# Mutations in a minibinder against a Burkholderiaceae M35 metallo-endopeptidase

The target was an M35 family metallo-endopeptidase from Burkholderiaceae, possibly a single domain of it.

Target sequence: MRDDAVKIITRRIDELDTWREPARARVGEWFGIAEEPIRGVLTNGLVALITVMNGLTARNFVRSDPDLDRALGCTPNTKNLDGEVAHVCGPDTAMHTISISPKFCELSDTSAGTFASMQLTIVHECAHFGDTFGAVDYKNTYGQFLSRRLAKEAPKMAIRNADNIAWYILCVD

Starting binder sequence: SDKKLIKLVKNKVLEAMAKTGNPFLDKKFLKILNDHKKELKKVKPEEKQKLFEDSMGKVEILYYGWLRGDPEALEN

Folding the sequences together gives this model.
Amino acid sequence: MRDDAVKIITRRIDELDTWREPARARVGEWFGIAEEPIRGVLTNGLVALITVMNGLTARNFVRSDPDLDRALGCTPNTKNLDGEVAHVCGPDTAMHTISISPKFCELSDTSAGTFASMQLTIVHECAHFGDTFGAVDYKNTYGQFLSRRLAKEAPKMAIRNADNIAWYILCVD
Amino acid sequence: SDKKLIKLVKNKVLEAMAKTGNPFLDKKFLKILNDHKKELKKVKPEEKQKLFEDSMGKVEILYYGWLRGDPEALEN
Repeated sequence: MRDDAVKIITRRIDELDTWREPARARVGEWFGIAEEPIRGVLTNGLVALITVMNGLTARNFVRSDPDLDRALGCTPNTKNLDGEVAHVCGPDTAMHTISISPKFCELSDTSAGTFASMQLTIVHECAHFGDTFGAVDYKNTYGQFLSRRLAKEAPKMAIRNADNIAWYILCVD
Repeated sequence: SDKKLIKLVKNKVLEAMAKTGNPFLDKKFLKILNDHKKELKKVKPEEKQKLFEDSMGKVEILYYGWLRGDPEALEN
């Protein structure tokens, strides 16, 4: 699943490099603006994302643990430990630790449908790392349709929203 | 066409119900679909796309609320 995601990200980088109409339309769909400045921002972030994802091993994946979150420089979300599928600490650019919950293990490996998968969740979480996109979860915007709405209504925030980045990479045409 | 817009929301609802497996959420998912069908008949043709996007967004709010354990999302 990870190796397939890296292949898809590489294809997105190539599309950004050639910048033909389908690539511009996809950028417009997920980020609201398809102009030269966003092309560079996306390419830089995607290259960094590949570097982080290629370095991932089983050691990067841990069960959610508030003490570990604090050690990595995050404030733990103790209110939602059981419900949160996965999370990372954005400042954790040294170890790239991905905390998961039991619900993560219940997800499909890839996007067989239109909802989250293990693959999408990993890409989404890696986009949060400060050495990739430093993305946020702007107003808890998750999902293909809500992410597209964010792109239309607030393009400046869509490029910063982790789920917009993840669906840009992985959404099937 | 109205049939296509209904089918797309229906398929999204069915997918969400299969993934959540929660009888209480099934009622809420089905209400979204039924409301979509009712409102689709009432709105102007130029408003049908926005209604569709709103209906799909409601399904995503409920699904991701369940996935993240967000009680505010589940109360709708």

All structures and binding outcomes reported here were computed, and none was measured.

## p.Lys12Tyr

Predicted binding strength for the p.Lys12Tyr variant was higher than for the starting design. Lys12, in the binder's first helix, had hydrogen-bonded to target Thr114 and rested against target Phe115. Tyrosine gave up the hydrogen bonds but touched both Phe115 and Phe145 of the target, suggesting that an aromatic ring suited this nonpolar surface. Although binder Glu15 and Glu60 lost some contacts, the mutation was carried forward.

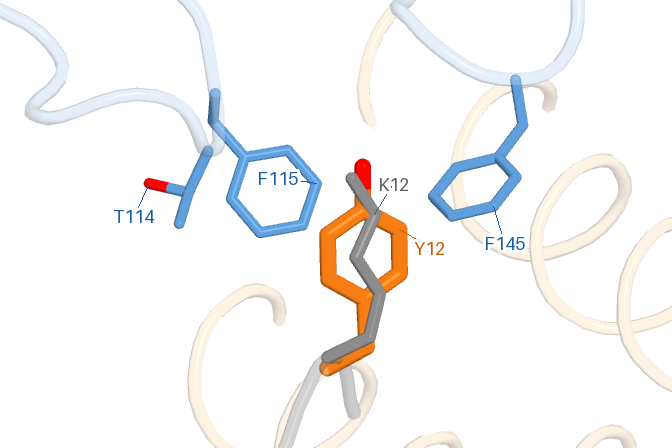
Close-up of p.Lys12Tyr with target Thr114, Phe115 and Phe145, showing the old side chain in gray, the new one in orange and target residues in blue. The close-ups each come from a single predicted structure, whose polar contacts are dashed; only those that persist from model to model count as bonds in the text.

## p.Arg68Lys and p.Pro71Ile

The combination of p.Arg68Lys and p.Pro71Ile left modelled binding about level with the best design so far. Arg68, in the binder's third helix, had formed a salt bridge with target Glu125, lain against target Tyr142 and hydrogen-bonded to the backbone of target Ala86. Lysine preserved the salt bridge and the packing, which may explain why losing the hydrogen bond was tolerated. In the fourth helix, binder Pro71 had only grazed target Lys79, and isoleucine made no lasting contact. Neither mutation was kept.

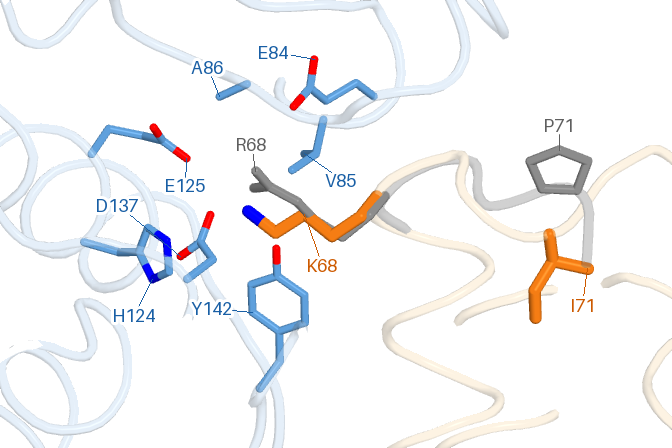
Close-up of p.Arg68Lys and p.Pro71Ile with target residues including Ala86, Glu125 and Tyr142.

## p.Glu60Leu and p.Trp66Glu

When p.Glu60Leu and p.Trp66Glu were introduced into the binder's third helix, predicted affinity fell sharply. No reliable complex was obtained, and the pair was discarded. Binder Glu60 had hydrogen-bonded to the backbone of target Gln144, Phe145 and Leu146. A carboxylate can accept bonds from exposed amides at the start of a helix, which leucine cannot. Binder Trp66 had lain against target Lys103 and bonded to it through its own backbone. Losing the Glu60 bonds was a plausible cause, but the two mutations were not separated.

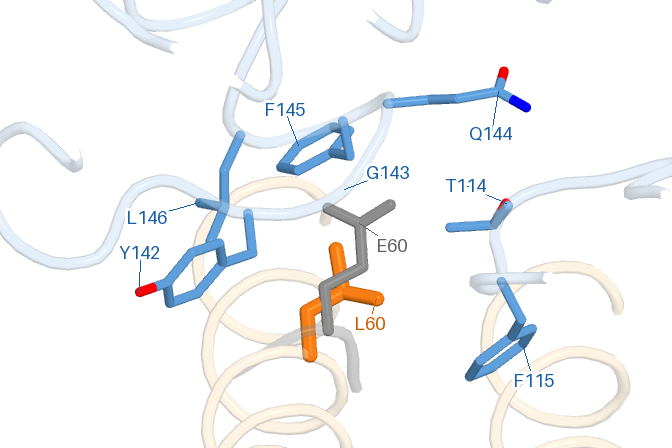
Close-up of p.Glu60Leu with target residues including Gln144, Phe145 and Leu146.

## p.Met56Tyr and p.Arg68Tyr

Computed binding for the variant with p.Met56Tyr and p.Arg68Tyr was far weaker than for the best design so far. Met56, in the binder's third helix, had sat against target Phe145, where a rigid ring might fit less easily than flexible methionine. Tyrosine at binder position 68 removed the charge that had paired with target Glu125. Without a dependable model of the complex, neither explanation could be confirmed, and both mutations were dropped.

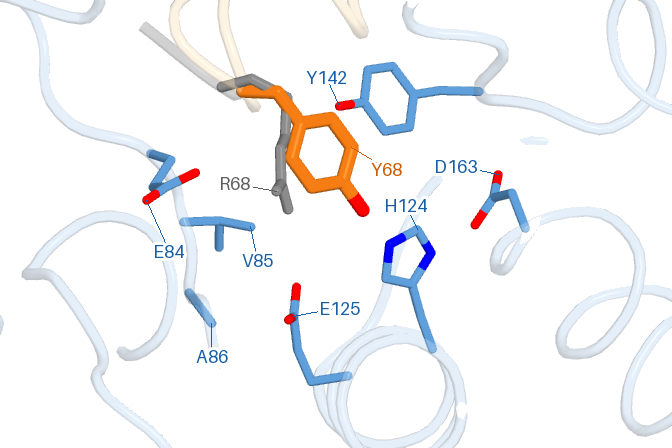
Close-up of p.Arg68Tyr with target residues including Glu84, Glu125 and Tyr142.

## p.Tyr12Leu and p.Glu60Pro

Together, p.Tyr12Leu and p.Glu60Pro severely impaired predicted binding. The variant could not be placed on the target with confidence and was rejected. Leucine removed the binder ring that had touched target Phe115 and Phe145. Proline could not reproduce the bonds from binder Glu60 to the target backbone, and it also tends to distort helices. Both replacements of Glu60 thus accompanied large losses, though each came with another mutation.

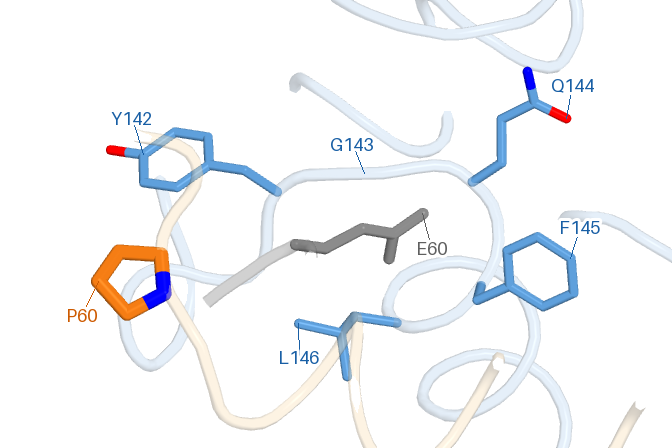
Close-up of p.Glu60Pro, laid onto the earlier design's pose, with target Tyr142, Gly143, Gln144, Phe145 and Leu146.

## p.Tyr12Phe and p.Tyr64Gln

With p.Tyr12Phe and p.Tyr64Gln in the binder, expected affinity dropped steeply. No credible binding mode emerged, and neither mutation was retained. Phenylalanine preserved the ring at binder position 12 and removed only a hydroxyl. Tyr64, in the binder's third helix, had covered target Tyr142 and Gly143 while hydrogen-bonding to the backbone of target Ala116. Glutamine lacks that reach and flat surface, making it the likelier cause, although it was not tested alone.

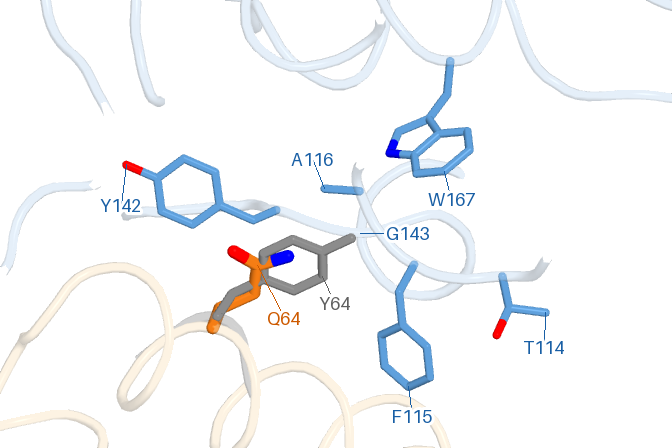
Close-up of p.Tyr64Gln with target residues including Phe115, Ala116, Tyr142 and Gly143.

## p.Glu15His and p.Pro71Glu

Predicted binding strength with p.Glu15His and p.Pro71Glu exceeded that of the best design so far. In the binder's first helix, Glu15 had hydrogen-bonded to target Thr114 and touched both it and Phe115. Histidine contacted only Phe115, which its ring may have suited better than a carboxylate. Binder Glu71 had no persistent contact in place of the proline's marginal one.

Elsewhere, binder Tyr64 gained packing against target Phe115, binder Arg68 bonded to target His124, and binder Gly69 formed a backbone hydrogen bond with target Gly83. These additions may have contributed, but neither mutation could be credited individually. Both were carried forward.

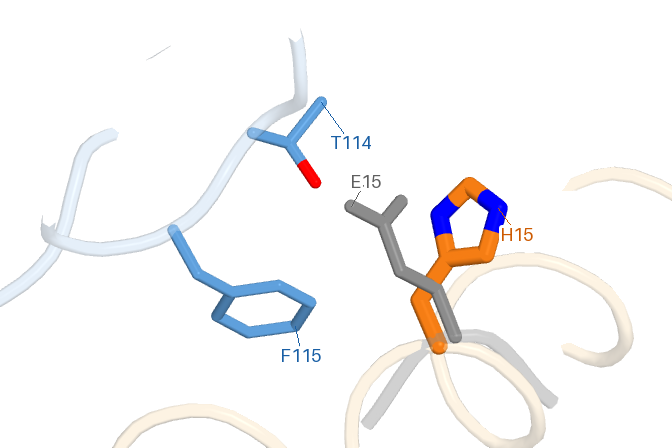
Close-up of p.Glu15His with target Thr114 and Phe115.

## p.Ala16Trp and p.Trp66Tyr

The pairing of p.Ala16Trp and p.Trp66Tyr greatly weakened modelled binding. It yielded no trustworthy complex and was discarded. Ala16, in the binder's first helix, had sat directly against target Phe115, so tryptophan may have been too large for the space. Tyrosine at binder position 66 offered a smaller ring to target Lys103, though the backbone bond there did not in principle require tryptophan. Crowding at position 16 was therefore plausible but unproven.

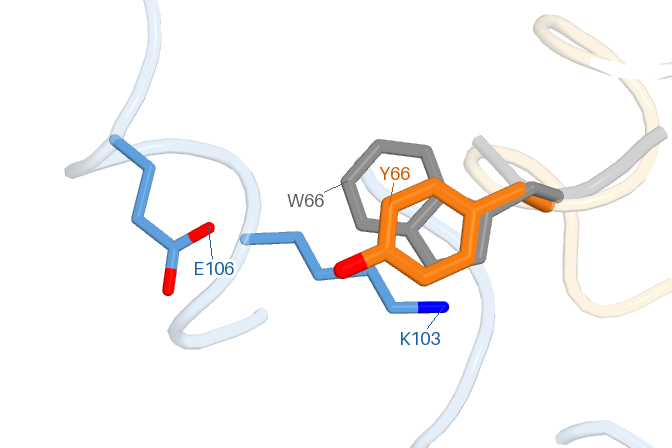
Close-up of p.Trp66Tyr with target Lys103 and Glu106.

## p.Asn22Asp and p.Arg68Tyr

When p.Asn22Asp and p.Arg68Tyr were introduced, predicted affinity held about steady. Binder position 22, in a loop, had no stable target contact with either side chain. Tyr68 still lay against target Val85 and Tyr142 but lacked the arginine's salt bridges to target Glu84 and Glu125 and its hydrogen bonds to Ala86 and His124. Binder Tyr12 and Lys19 also lost packing against target Thr114 and Phe115, respectively. The contacts did not explain why these losses were tolerated. Neither mutation was adopted.

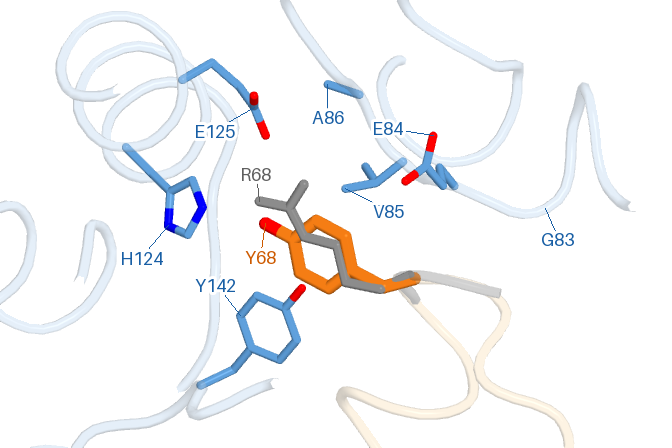
Close-up of p.Arg68Tyr with target residues including Glu84, Val85, Glu125 and Tyr142.

## p.Leu40Ile and p.Asp70Asn

Computed binding for the variant with p.Leu40Ile and p.Asp70Asn was stronger than for the best design so far. Position 40, in the binder's second helix, made no sustained target contact before or after. In the loop following the third helix, binder Asp70 had hydrogen-bonded to target Asn140, which the neutral asparagine only brushed. The contacts did not account for the gain. Both mutations were carried forward.

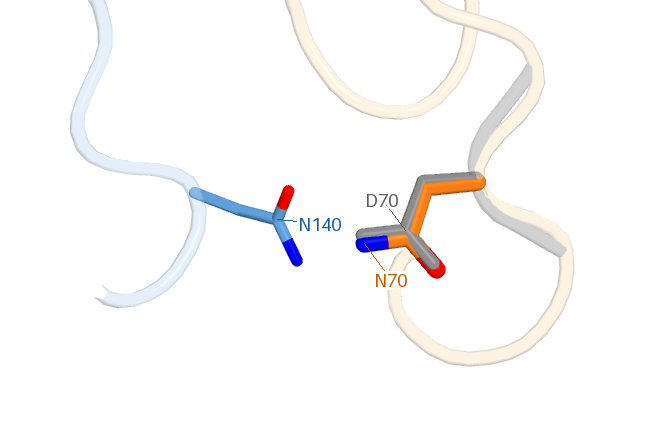
Close-up of p.Asp70Asn with target Asn140.

## p.Leu14Glu and p.Glu39Lys

The combination of p.Leu14Glu and p.Glu39Lys had no clear effect on predicted binding. These positions, in the binder's first and second helices, had no regular contact with the target in either design. Adding a charge at one and reversing it at the other presumably mattered little away from the interface. The variant was not kept.

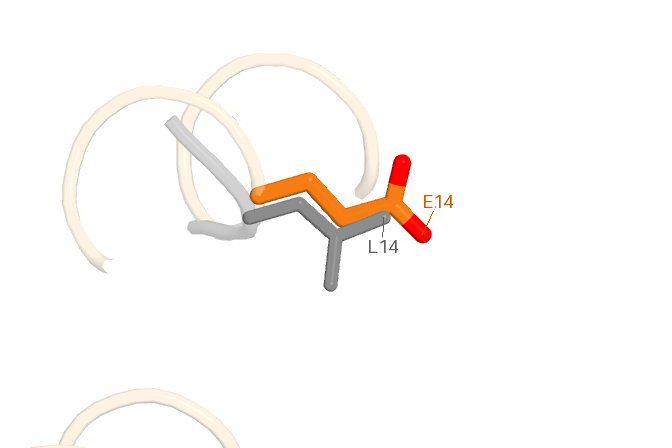
Close-up of p.Leu14Glu, with no target residue near enough to be drawn.

## p.Tyr63Gln and p.Tyr64Ser

With p.Tyr63Gln and p.Tyr64Ser in the binder's third helix, modelled affinity fell heavily. No convincing complex was found, and the pair was rejected. Both tyrosines had rested against target Phe115, and Tyr64 had also contacted target Ala116, Tyr142 and Gly143. Smaller polar side chains probably left this surface poorly covered. The result agreed with the earlier loss involving p.Tyr64Gln but did not establish the separate importance of Tyr63.

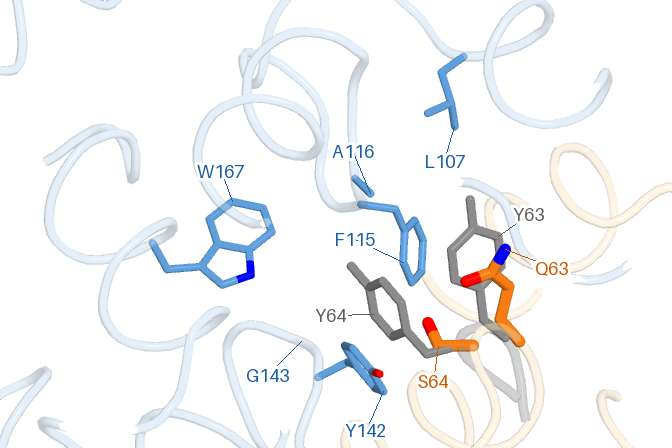
Close-up of p.Tyr63Gln and p.Tyr64Ser, laid onto the earlier design's pose, with target residues including Phe115, Ala116 and Tyr142.

## p.Glu39Lys and p.Asn70Asp

Predicted binding strength with p.Glu39Lys and p.Asn70Asp was higher than for the best design so far. Binder Lys39 again made no lasting target contact, while the return to Asp70 restored the hydrogen bond to target Asn140. Binder Glu60 gained packing and a hydrogen bond with target Thr114, and binder Ile61 met target Leu146. Binder Tyr12 lost contact with target Phe145, as did Tyr64 with Phe115.

Because exchanges in both directions at position 70 had accompanied predicted gains, the restored bond could not be taken as the cause. Both mutations were carried forward.

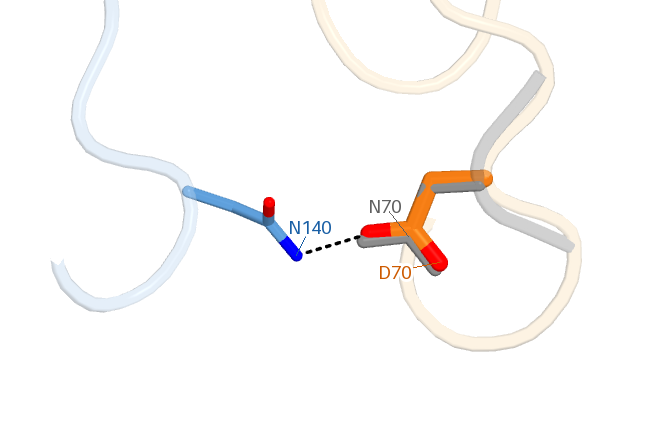
Close-up of p.Asn70Asp with target Asn140.

## p.Gly21Lys and p.His36Phe

Together, p.Gly21Lys and p.His36Phe impaired expected binding. Neither binder position, one in a loop and the other in the second helix, engaged the target before or after. Binder Glu60 nevertheless lost its contacts with target Thr114, and binder Tyr63 lost a hydrogen bond to the backbone of target Ala116. Gains elsewhere included a salt bridge from binder Glu53 to target Lys152. Replacing a loop glycine might have strained the fold, but the contacts offered no direct explanation. Both mutations were dropped.

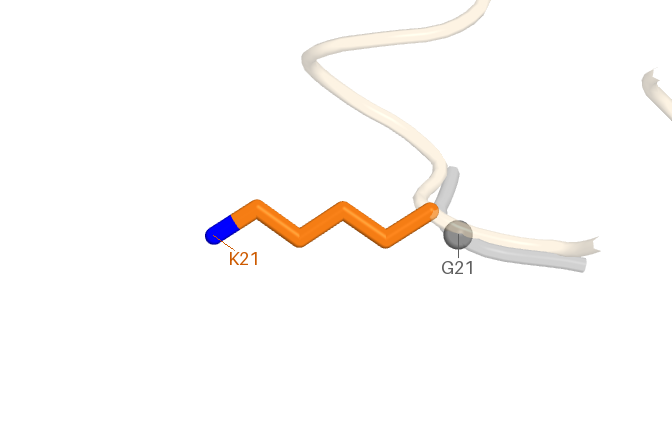
Close-up of p.Gly21Lys, with no target residue near enough to be drawn.

## p.Arg68Tyr

When p.Arg68Tyr was introduced alone, predicted affinity fell far below that of the best design so far. Tyrosine stayed against target Val85 and Tyr142 but lost the salt bridges to target Glu84 and Glu125 and the hydrogen bonds to Ala86 and His124. Binder Glu60 and Ile61 also lost contacts, while Tyr12, Glu53 and Val59 gained some.

Here the loss was attributable to one mutation, and it suggested that this acidic site preferred a cation. The same mutation had been tolerated alongside p.Asn22Asp in an earlier design, so its cost apparently depended on the surrounding sequence. Arg68 was retained.

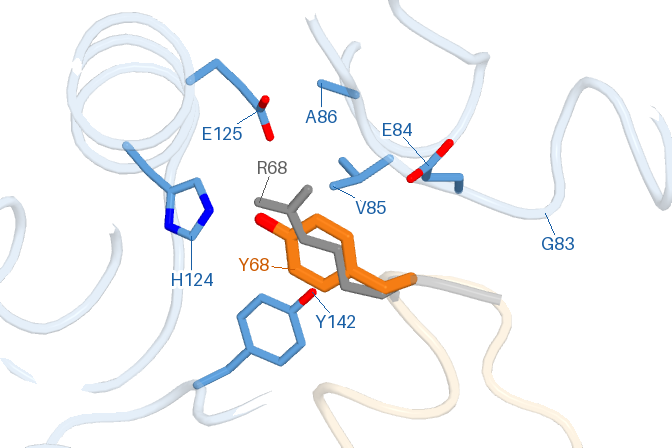
Close-up of p.Arg68Tyr with target residues including Glu84, Ala86, His124, Glu125 and Tyr142.

## Resulting design

The best design overall carried p.Lys12Tyr, p.Glu15His, p.Glu39Lys, p.Leu40Ile and p.Pro71Glu, with position 70 back at its original aspartate. Its interface was modelled with confidence, and its predicted binding was far stronger than that of the starting design.

Final binder sequence: SDKKLIKLVKNYVLHAMAKTGNPFLDKKFLKILNDHKKKIKKVKPEEKQKLFEDSMGKVEILYYGWLRGDEEALEN

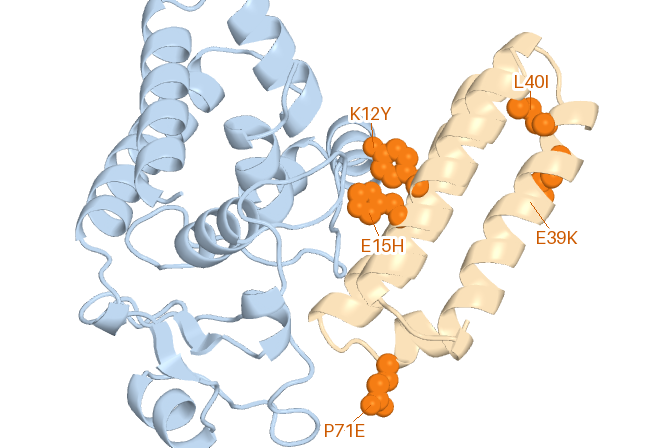
The whole final complex, with the target in pale blue, the binder in pale orange and side chains that differ from the start as orange spheres.

## What the target wanted from a binder

The predictions favored nonpolar packing around target Phe115, supplied by binder Tyr12, His15, Ala16, Lys19 and Tyr63, with an aromatic ring preferred to lysine at position 12. Along the third helix, they favored a carboxylate at position 60 for the backbone of target Gln144 to Leu146, tyrosine at 64 over target Tyr142 and Gly143, and a long cation at 68 for target Glu84 and Glu125. Binder Phe52, Met56 and Ile61 covered target Phe145 and Leu146, while Asp54 paired with target Arg149 and Trp66 lay against target Lys103.

The predictions argued against removing the Glu60 carboxylate, shrinking Tyr64, adding bulk at positions 16 or 56, and replacing Trp66, although all of this evidence came from paired mutations. Tyrosine at position 68 was a risk that varied with context. Mutations away from the interface also accompanied changes in predicted affinity, so those positions could not be assumed neutral.